Designing a nanobody against a predicted esterase

The target is a predicted esterase from Eubacteriales, possibly a single domain of it: MIMEHEYRLEVRGYELDSFGHVNNAVYLNYLEAARWDLCSKLNLTDYNESNELFIVVIETNIKYIRELKLFDKVLIKTELTYEDDYLIFKHNIYNEVTKRKASVAKSKMVLVSKQRIIYEIPQFIKDKLDICAYG

The starting binder is a nanobody, numbered sequentially along the chain: QVQLVESGGGLVQAGGSLRLSCAASGFTDNKYYAWWYRQAPGKEREWVAAISRSGSVTWYADSVKGRFTISRDNAKNTVYLQMNSLKPEDTAVYYCNVKKPISPTTAESYWGQGTQVTVSA

The two are predicted to dock like this:
Amino acid sequence: MIMEHEYRLEVRGYELDSFGHVNNAVYLNYLEAARWDLCSKLNLTDYNESNELFIVVIETNIKYIRELKLFDKVLIKTELTYEDDYLIFKHNIYNEVTKRKASVAKSKMVLVSKQRIIYEIPQFIKDKLDICAYG
Amino acid sequence: QVQLVESGGGLVQAGGSLRLSCAASGFTDNKYYAWWYRQAPGKEREWVAAISRSGSVTWYADSVKGRFTISRDNAKNTVYLQMNSLKPEDTAVYYCNVKKPISPTTAESYWGQGTQVTVSA
């Protein structure tokens, strides 16, 4: 089994560019919303708050495949893995009605302290991800 | 050599309970992850529950959450599945699977022979 997460949203009017399509930058906001929901379900959000830690993006690669329009139902599928101290989020964004892929993204992230020192991924998170990866 | 032996299966009425055991032998330590899977006749094998090496982290399929509890006794190298509030839909052969990581992305995988659980209406 693999750690796979689903997040759903509907495109809103203020998210559109002048052509009536979701602005490219807004896709990053969709990814962030999906990551917040996943991290909350893993209890990583609570862990970070309790330890004054922050999750920060090192790198995001995103490919824009098809446009999204007002009121489109969006499904974001996320796979989470880790490598050393990096959390690796792989995202696929779909129009849920047409079933067509709108975007693919990969984000590489780390936990940091208030002083911007890289913090290791806590063992309870590694255990959850290993259980899914080795399952 | 590593062996896994499941036990504790049987026939039980709906609403009843069973405790499955998976005895692991031939391991030099207890640094392995453990899973329970099940397979009903004519269906694909499905994941049921998982437990971390220390036992401190557990994970459950939605269909069994709140009814089943996975645990382990590392002194005995044994993994357990406590199954409560059993339903006819829980009828299956239950398999223990143990994975011992050998790298960040690779693990040695071991399976038991399975134990039959039958839940009558």

All structures and binding outcomes here come from computational prediction, and none has been measured.

Problem: How do two binder substitutions, tryptophan 35 to phenylalanine in the CDR1 loop and serine 103 to asparagine in CDR3, affect the bound state?

Solution: It is predicted to be strongly destabilised, so the starting nanobody remains the working design. Trp35 lies against the target's Met1, Ile131, Tyr134 and Gly135, while Ser103 only grazes Tyr134. The new design cannot be placed reliably on the target. A smaller ring may cover that patch poorly, though either substitution could be responsible.

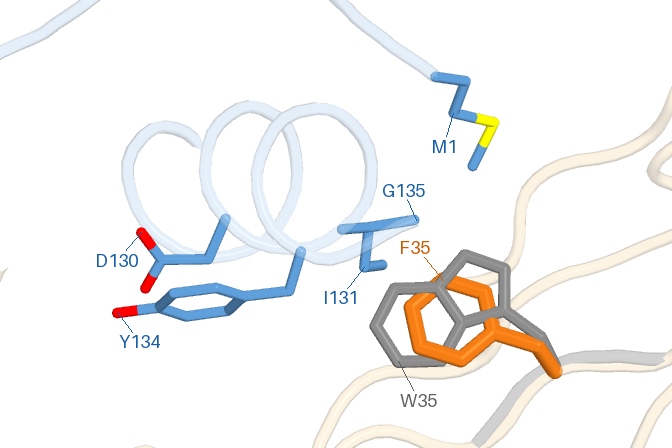
Tryptophan 35 to phenylalanine is overlaid on the earlier pose, with the old side chain gray, the new one orange and target residues, including Ile131 and Tyr134, blue. Each close-up shows one of several predicted models, with close polar atoms joined by dashes; some don't hold up in repeat predictions, and the text doesn't count them.

Problem: If the working design acquires lysine 99 to serine and threonine 105 to valine, both in CDR3, which way does binding move?

Solution: Sharply downward, the prediction says. Lys99 rests against the target's Tyr134 and hydrogen bonds to its backbone, whereas Thr105 hardly meets it. Serine is probably too short to do the lysine's job, but the pair yields no dependable complex in which to check.

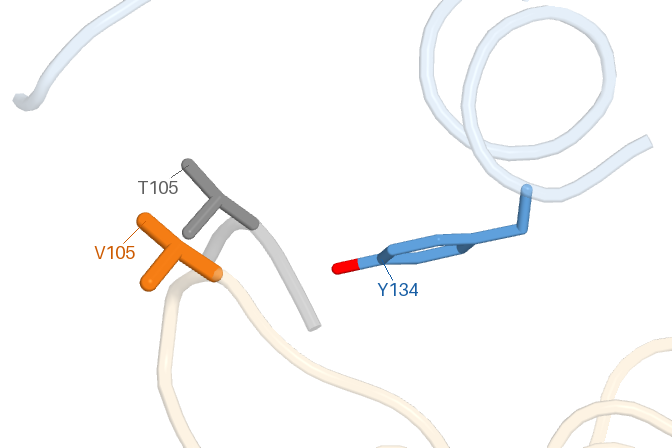
Threonine 105 to valine is overlaid on the earlier pose beside target Tyr134.

Problem: Does changing tyrosine 33 to leucine in CDR1 and isoleucine 51 to valine in CDR2 impair binding?

Solution: Yes, predicted binding is severely impaired. Tyr33 hydrogen bonds to the target's Asp127 and Asp130 and sits against Asp130, Ile131 and Tyr134, while Ile51 makes little contact. Leucine has no hydroxyl to offer the aspartates, which may be why this pair leaves the nanobody's placement uncertain.

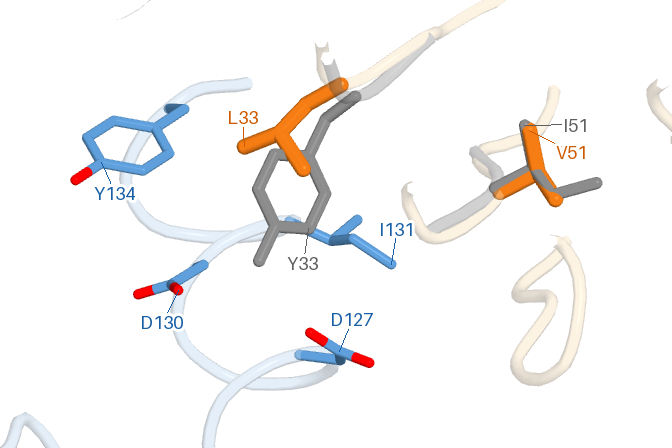
Tyrosine 33 to leucine and isoleucine 51 to valine are overlaid on the earlier pose with target Asp127, Asp130, Ile131 and Tyr134.

Problem: What happens to the bound state with arginine 53 to lysine in CDR2 and serine 103 to threonine in CDR3?

Solution: It is greatly destabilised in the model. Arg53 has no consistent contact with the target, and Ser103 has only a marginal one. Both substitutions are conservative, and the contacts do not explain the loss.

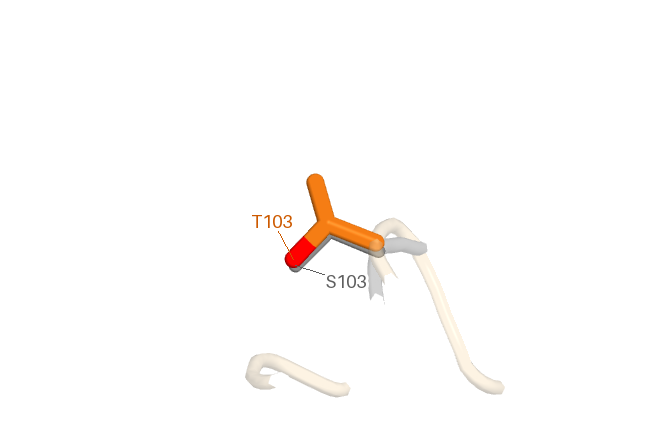
Serine 103 to threonine is shown with no target residue close enough to draw.

Problem: Which way does binding go with valine 57 to isoleucine in CDR2 and lysine 99 to arginine in CDR3?

Solution: It is expected to fall a long way. Val57 fits against the target's Phe124, Asp127 and Lys128, and Lys99 holds the target's Tyr134. Both replacements keep the chemistry but add bulk, so crowding at either site is plausible, although no trustworthy structure emerges to show it.

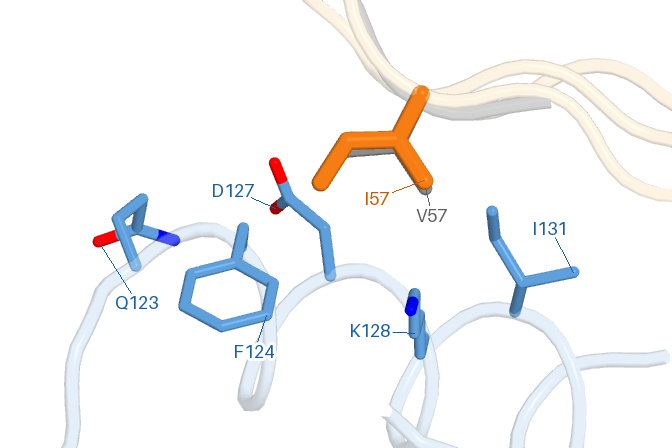
Valine 57 to isoleucine is overlaid on the earlier pose near target Phe124, Asp127 and Lys128.

Problem: Does serine 56 to aspartate, alone in CDR2, impair binding?

Solution: Yes, computed binding is far weaker. Ser56 has no regular partner on the target, so no lost contact accounts for this. The substitution adds a negative charge, but without a credible complex its role is unclear.

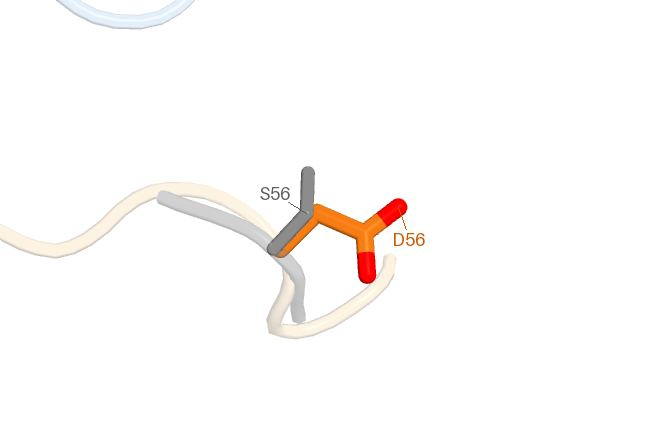
Serine 56 to aspartate appears with no target residue in drawing range.

Problem: How does the bound state respond to isoleucine 51 to tyrosine in CDR2?

Solution: It is predicted to be destabilised. Ile51 only brushes the target's Ile131, and the tyrosine design finds no clear binding position. This residue usually points into a nanobody's core, so a large ring might disturb the support for the loop.

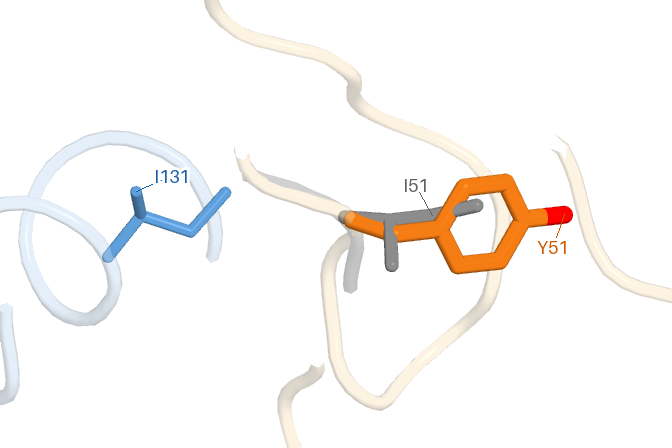
Isoleucine 51 to tyrosine is shown with target Ile131.

Problem: Suppose the working design takes asparagine 30 to serine in CDR1. Where does binding go?

Solution: Downward, according to the model, which can no longer place the nanobody with confidence. Asn30 makes no lasting contact with the target, so the interface offers no explanation.

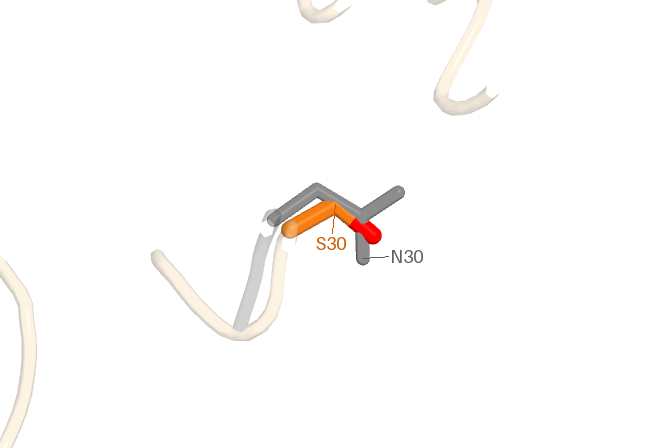
Asparagine 30 to serine is shown without any nearby target residue.

Problem: Is binding impaired by alanine 34 to threonine in CDR1?

Solution: Yes, the predicted loss is large. Ala34 does not engage the target itself, but it sits between Tyr33 and Trp35, which do. A bigger, branched side chain could shift those neighbours, though there is no reliable complex to confirm that.

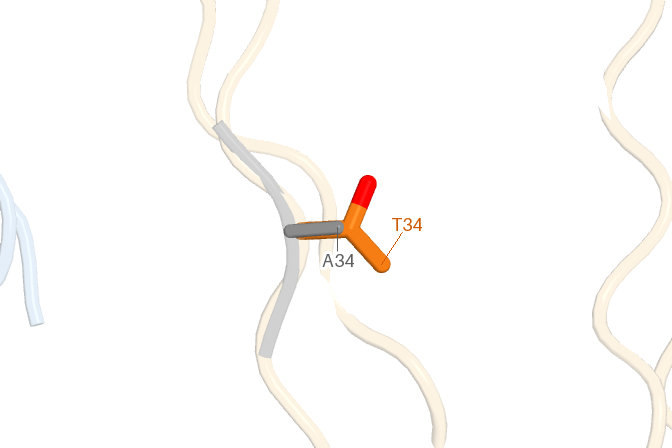
Alanine 34 to threonine is overlaid on the earlier pose, with no target residue near enough to draw.

Problem: What does threonine 106 to valine in CDR3 do to the bound state?

Solution: The modelled bound state is heavily destabilised. Thr106 only skims the target's Tyr134, too little to explain the result. Valine has a similar shape but lacks the hydroxyl, which might help hold the loop in position.

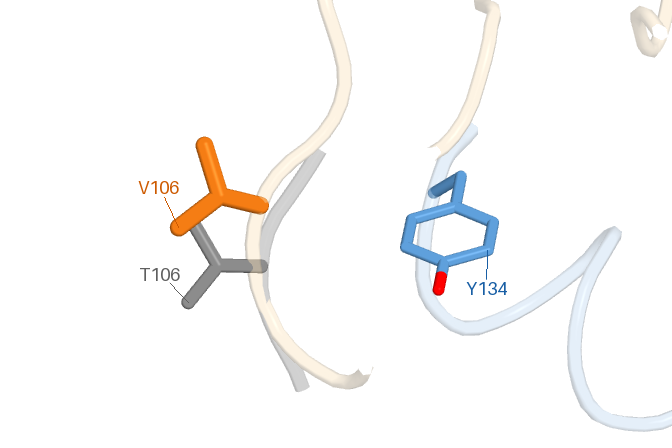
Threonine 106 to valine is shown beside target Tyr134.

Problem: With serine 52 to threonine in CDR2 and threonine 105 to isoleucine in CDR3, which direction does binding take?

Solution: Steeply downward in the prediction, and the working design is still the starting sequence. Ser52 sits against the target's Asp127, while Thr105 is at the fringe of the interface. An extra methyl at 52 may not fit, but the new geometry is uncertain and the two effects cannot be separated.

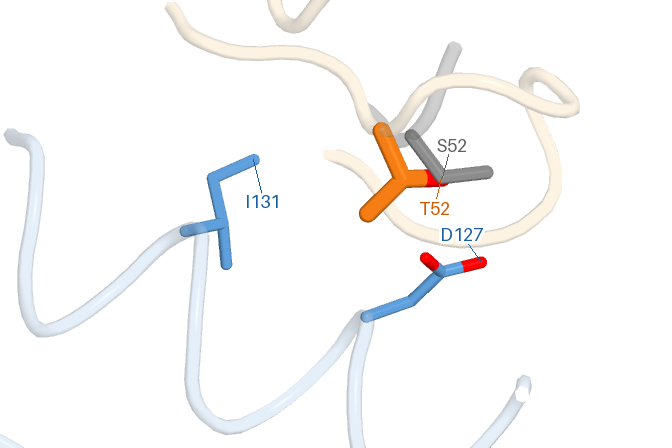
Serine 52 to threonine is shown with target Asp127 and Ile131.

Problem: Do tryptophan 59 to methionine in CDR2 and serine 103 to asparagine in CDR3 impair binding?

Solution: No, they improve predicted binding, and both enter the working design. Trp59 touched the target's Met3 and Lys128. Met59 keeps those partners and also reaches Ile131 and Cys132, while Asn103 has no steady contact. Elsewhere, the binder's framework residue Trp47 moves from target Met1 to Ile2 and Met3, and the binder's Tyr33 stops leaning on target Tyr134. Flexible methionine may follow the helix surface better than a rigid ring, although neither substitution is tested alone.

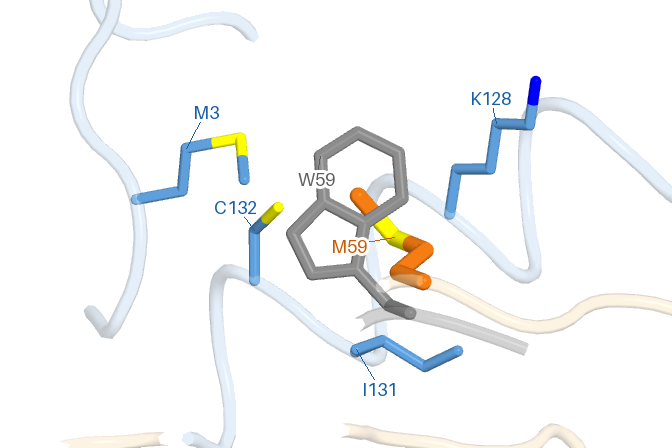
Tryptophan 59 to methionine is shown among target Met3, Lys128, Ile131 and Cys132.

Problem: How would you describe the effect of alanine 50 to tyrosine, in CDR2, on the bound state?

Solution: It is computed to be strongly destabilising, so alanine stays. The methyl of Ala50 lies directly against the target's Ile131. There is probably no room for a phenol ring here, which would explain why no convincing complex forms.

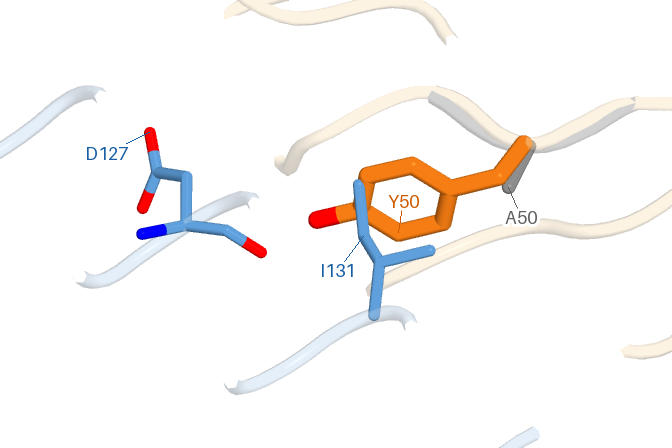
Alanine 50 to tyrosine is overlaid on the earlier pose with target Asp127 and Ile131.

Problem: If the working design acquires proline 101 to valine in CDR3, which way does binding move?

Solution: Upward, by prediction, and the substitution is carried forward. Pro101 touched the target's Tyr134 at the start but no longer does so consistently in the working design. Val101 restores that contact, and the binder's Arg53 gains a salt bridge to target Asp127. Valine may offer the ring a better hydrophobic surface, or removing proline may let the loop adjust.

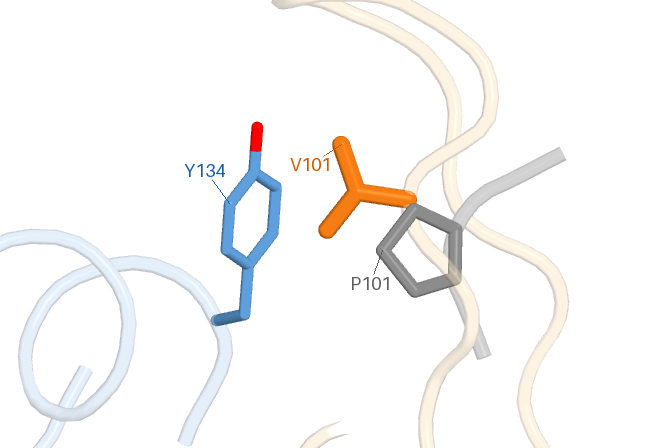
Proline 101 to valine is shown next to target Tyr134.

Problem: Is binding impaired by serine 56 to glycine together with methionine 59 to phenylalanine, both in CDR2?

Solution: Yes, modelled binding drops drastically, and neither is kept. Ser56 now just grazes the target's Asp127, while Met59 spans Met3, Lys128, Ile131 and Cys132. The new design has no well-defined placement. A stiff ring may suit that surface less well than methionine, or glycine may loosen the loop.

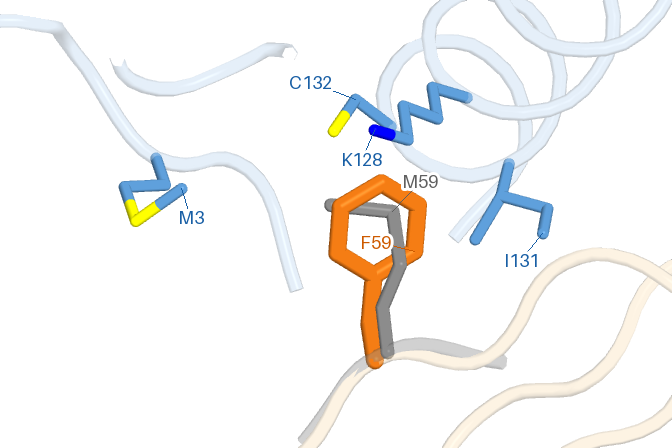
Methionine 59 to phenylalanine is shown with target Met3, Lys128, Ile131 and Cys132.

Problem: How does the bound state fare with lysine 99 to arginine and valine 101 to phenylalanine in CDR3?

Solution: It is predicted to be much less stable, and the working design stands. Lys99 and Val101 both press against the target's Tyr134, so enlarging them may crowd it. Both designs containing Arg99 lose a credible complex, which casts suspicion on arginine, but each carries another substitution too.

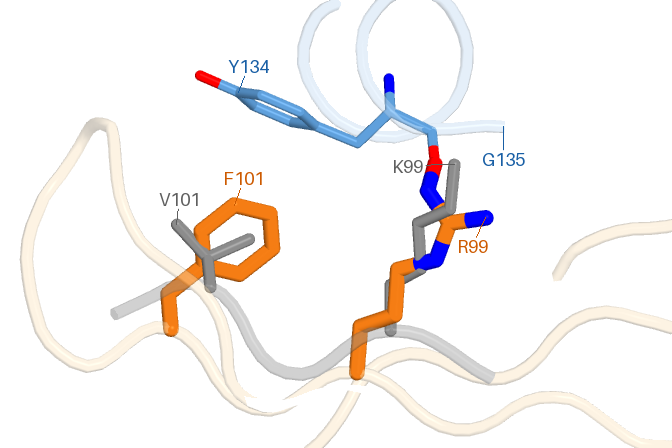
Lysine 99 to arginine and valine 101 to phenylalanine are shown with target Tyr134 and Gly135.

Problem: Where does binding go if the working design takes both asparagine 30 to serine in CDR1 and serine 56 to aspartate in CDR2?

Solution: It is predicted to rise, and both are kept. Position 30 has no regular target contact before or after, and Asp56 gives up the serine's faint touch on target Asp127, so the contacts do not explain the gain. Each substitution alone lowered predicted binding in the starting nanobody. Their effect seems to depend on each other or on the substitutions adopted since.

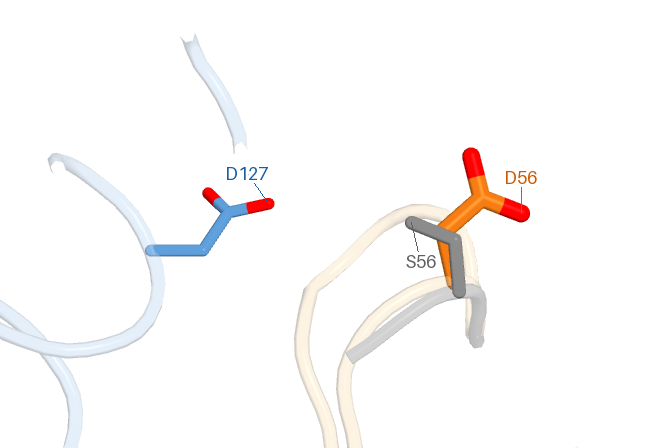
Serine 56 to aspartate is shown with target Asp127.

Problem: Do asparagine 103 to alanine and threonine 105 to asparagine, both in CDR3, impair binding?

Solution: No, predicted binding stays about the same, and the working design is unchanged. Ala103 brushes the target's Tyr134 much as Asn103 does. The backbone of Asn105 gains a hydrogen bond to Tyr134 that Thr105 lacked, while the binder's Pro104 loses its own, which looks like an even trade.

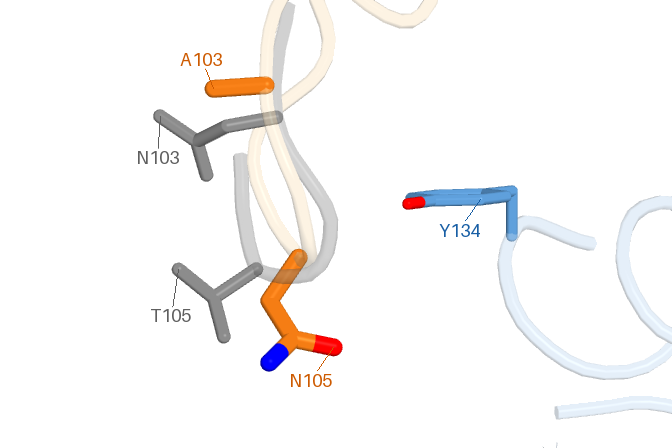
Asparagine 103 to alanine and threonine 105 to asparagine are shown beside target Tyr134.

The best design overall carries Ser30, Asp56, Met59, Val101 and Asn103. It has a confidently modelled interface and is predicted to bind far better than the starting nanobody. Its sequence is: QVQLVESGGGLVQAGGSLRLSCAASGFTDSKYYAWWYRQAPGKEREWVAAISRSGDVTMYADSVKGRFTISRDNAKNTVYLQMNSLKPEDTAVYYCNVKKVINPTTAESYWGQGTQVTVSA

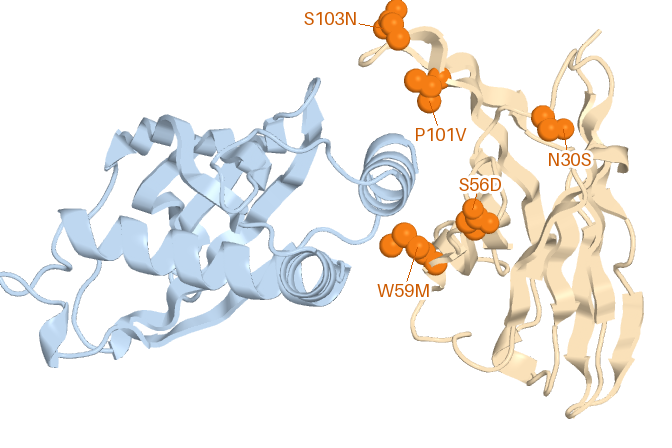
The final complex is shown with the target in pale blue, the binder in pale orange and the side chains that differ from the start as orange spheres.

The predictions favor a binder that covers the target's helical stretch from Phe124 to Tyr134, along with Ile2 and Met3. Around target Ile131, they favor a tyrosine at binder position 33 that can hydrogen bond to both target aspartates, a broad tryptophan at 35 that also bonds to the Ile131 backbone, and a small alanine at 50. The binder's compact Ser52 and Val57 meet target Asp127, its Trp47 covers Ile2 and Met3, and its flexible Met59 reaches from Met3 to the helix. Target Tyr134 is held by a lysine at 99 and a modest hydrophobic valine at 101, supported by Ala107 and the Pro104 backbone.

The predictions disfavor a bulky ring at binder position 50 or 51, threonine at 34 and valine at 106. On the weaker evidence of paired substitutions, they also disfavor shrinking the aromatics at 33 and 35, enlarging 52, 57 or 101 beyond the final residues, placing a ring at 59 and replacing Lys99. Positions with little direct contact still matter: Ser30 and Asp56 are favored together in the later design, though neither is favored alone in the starting one.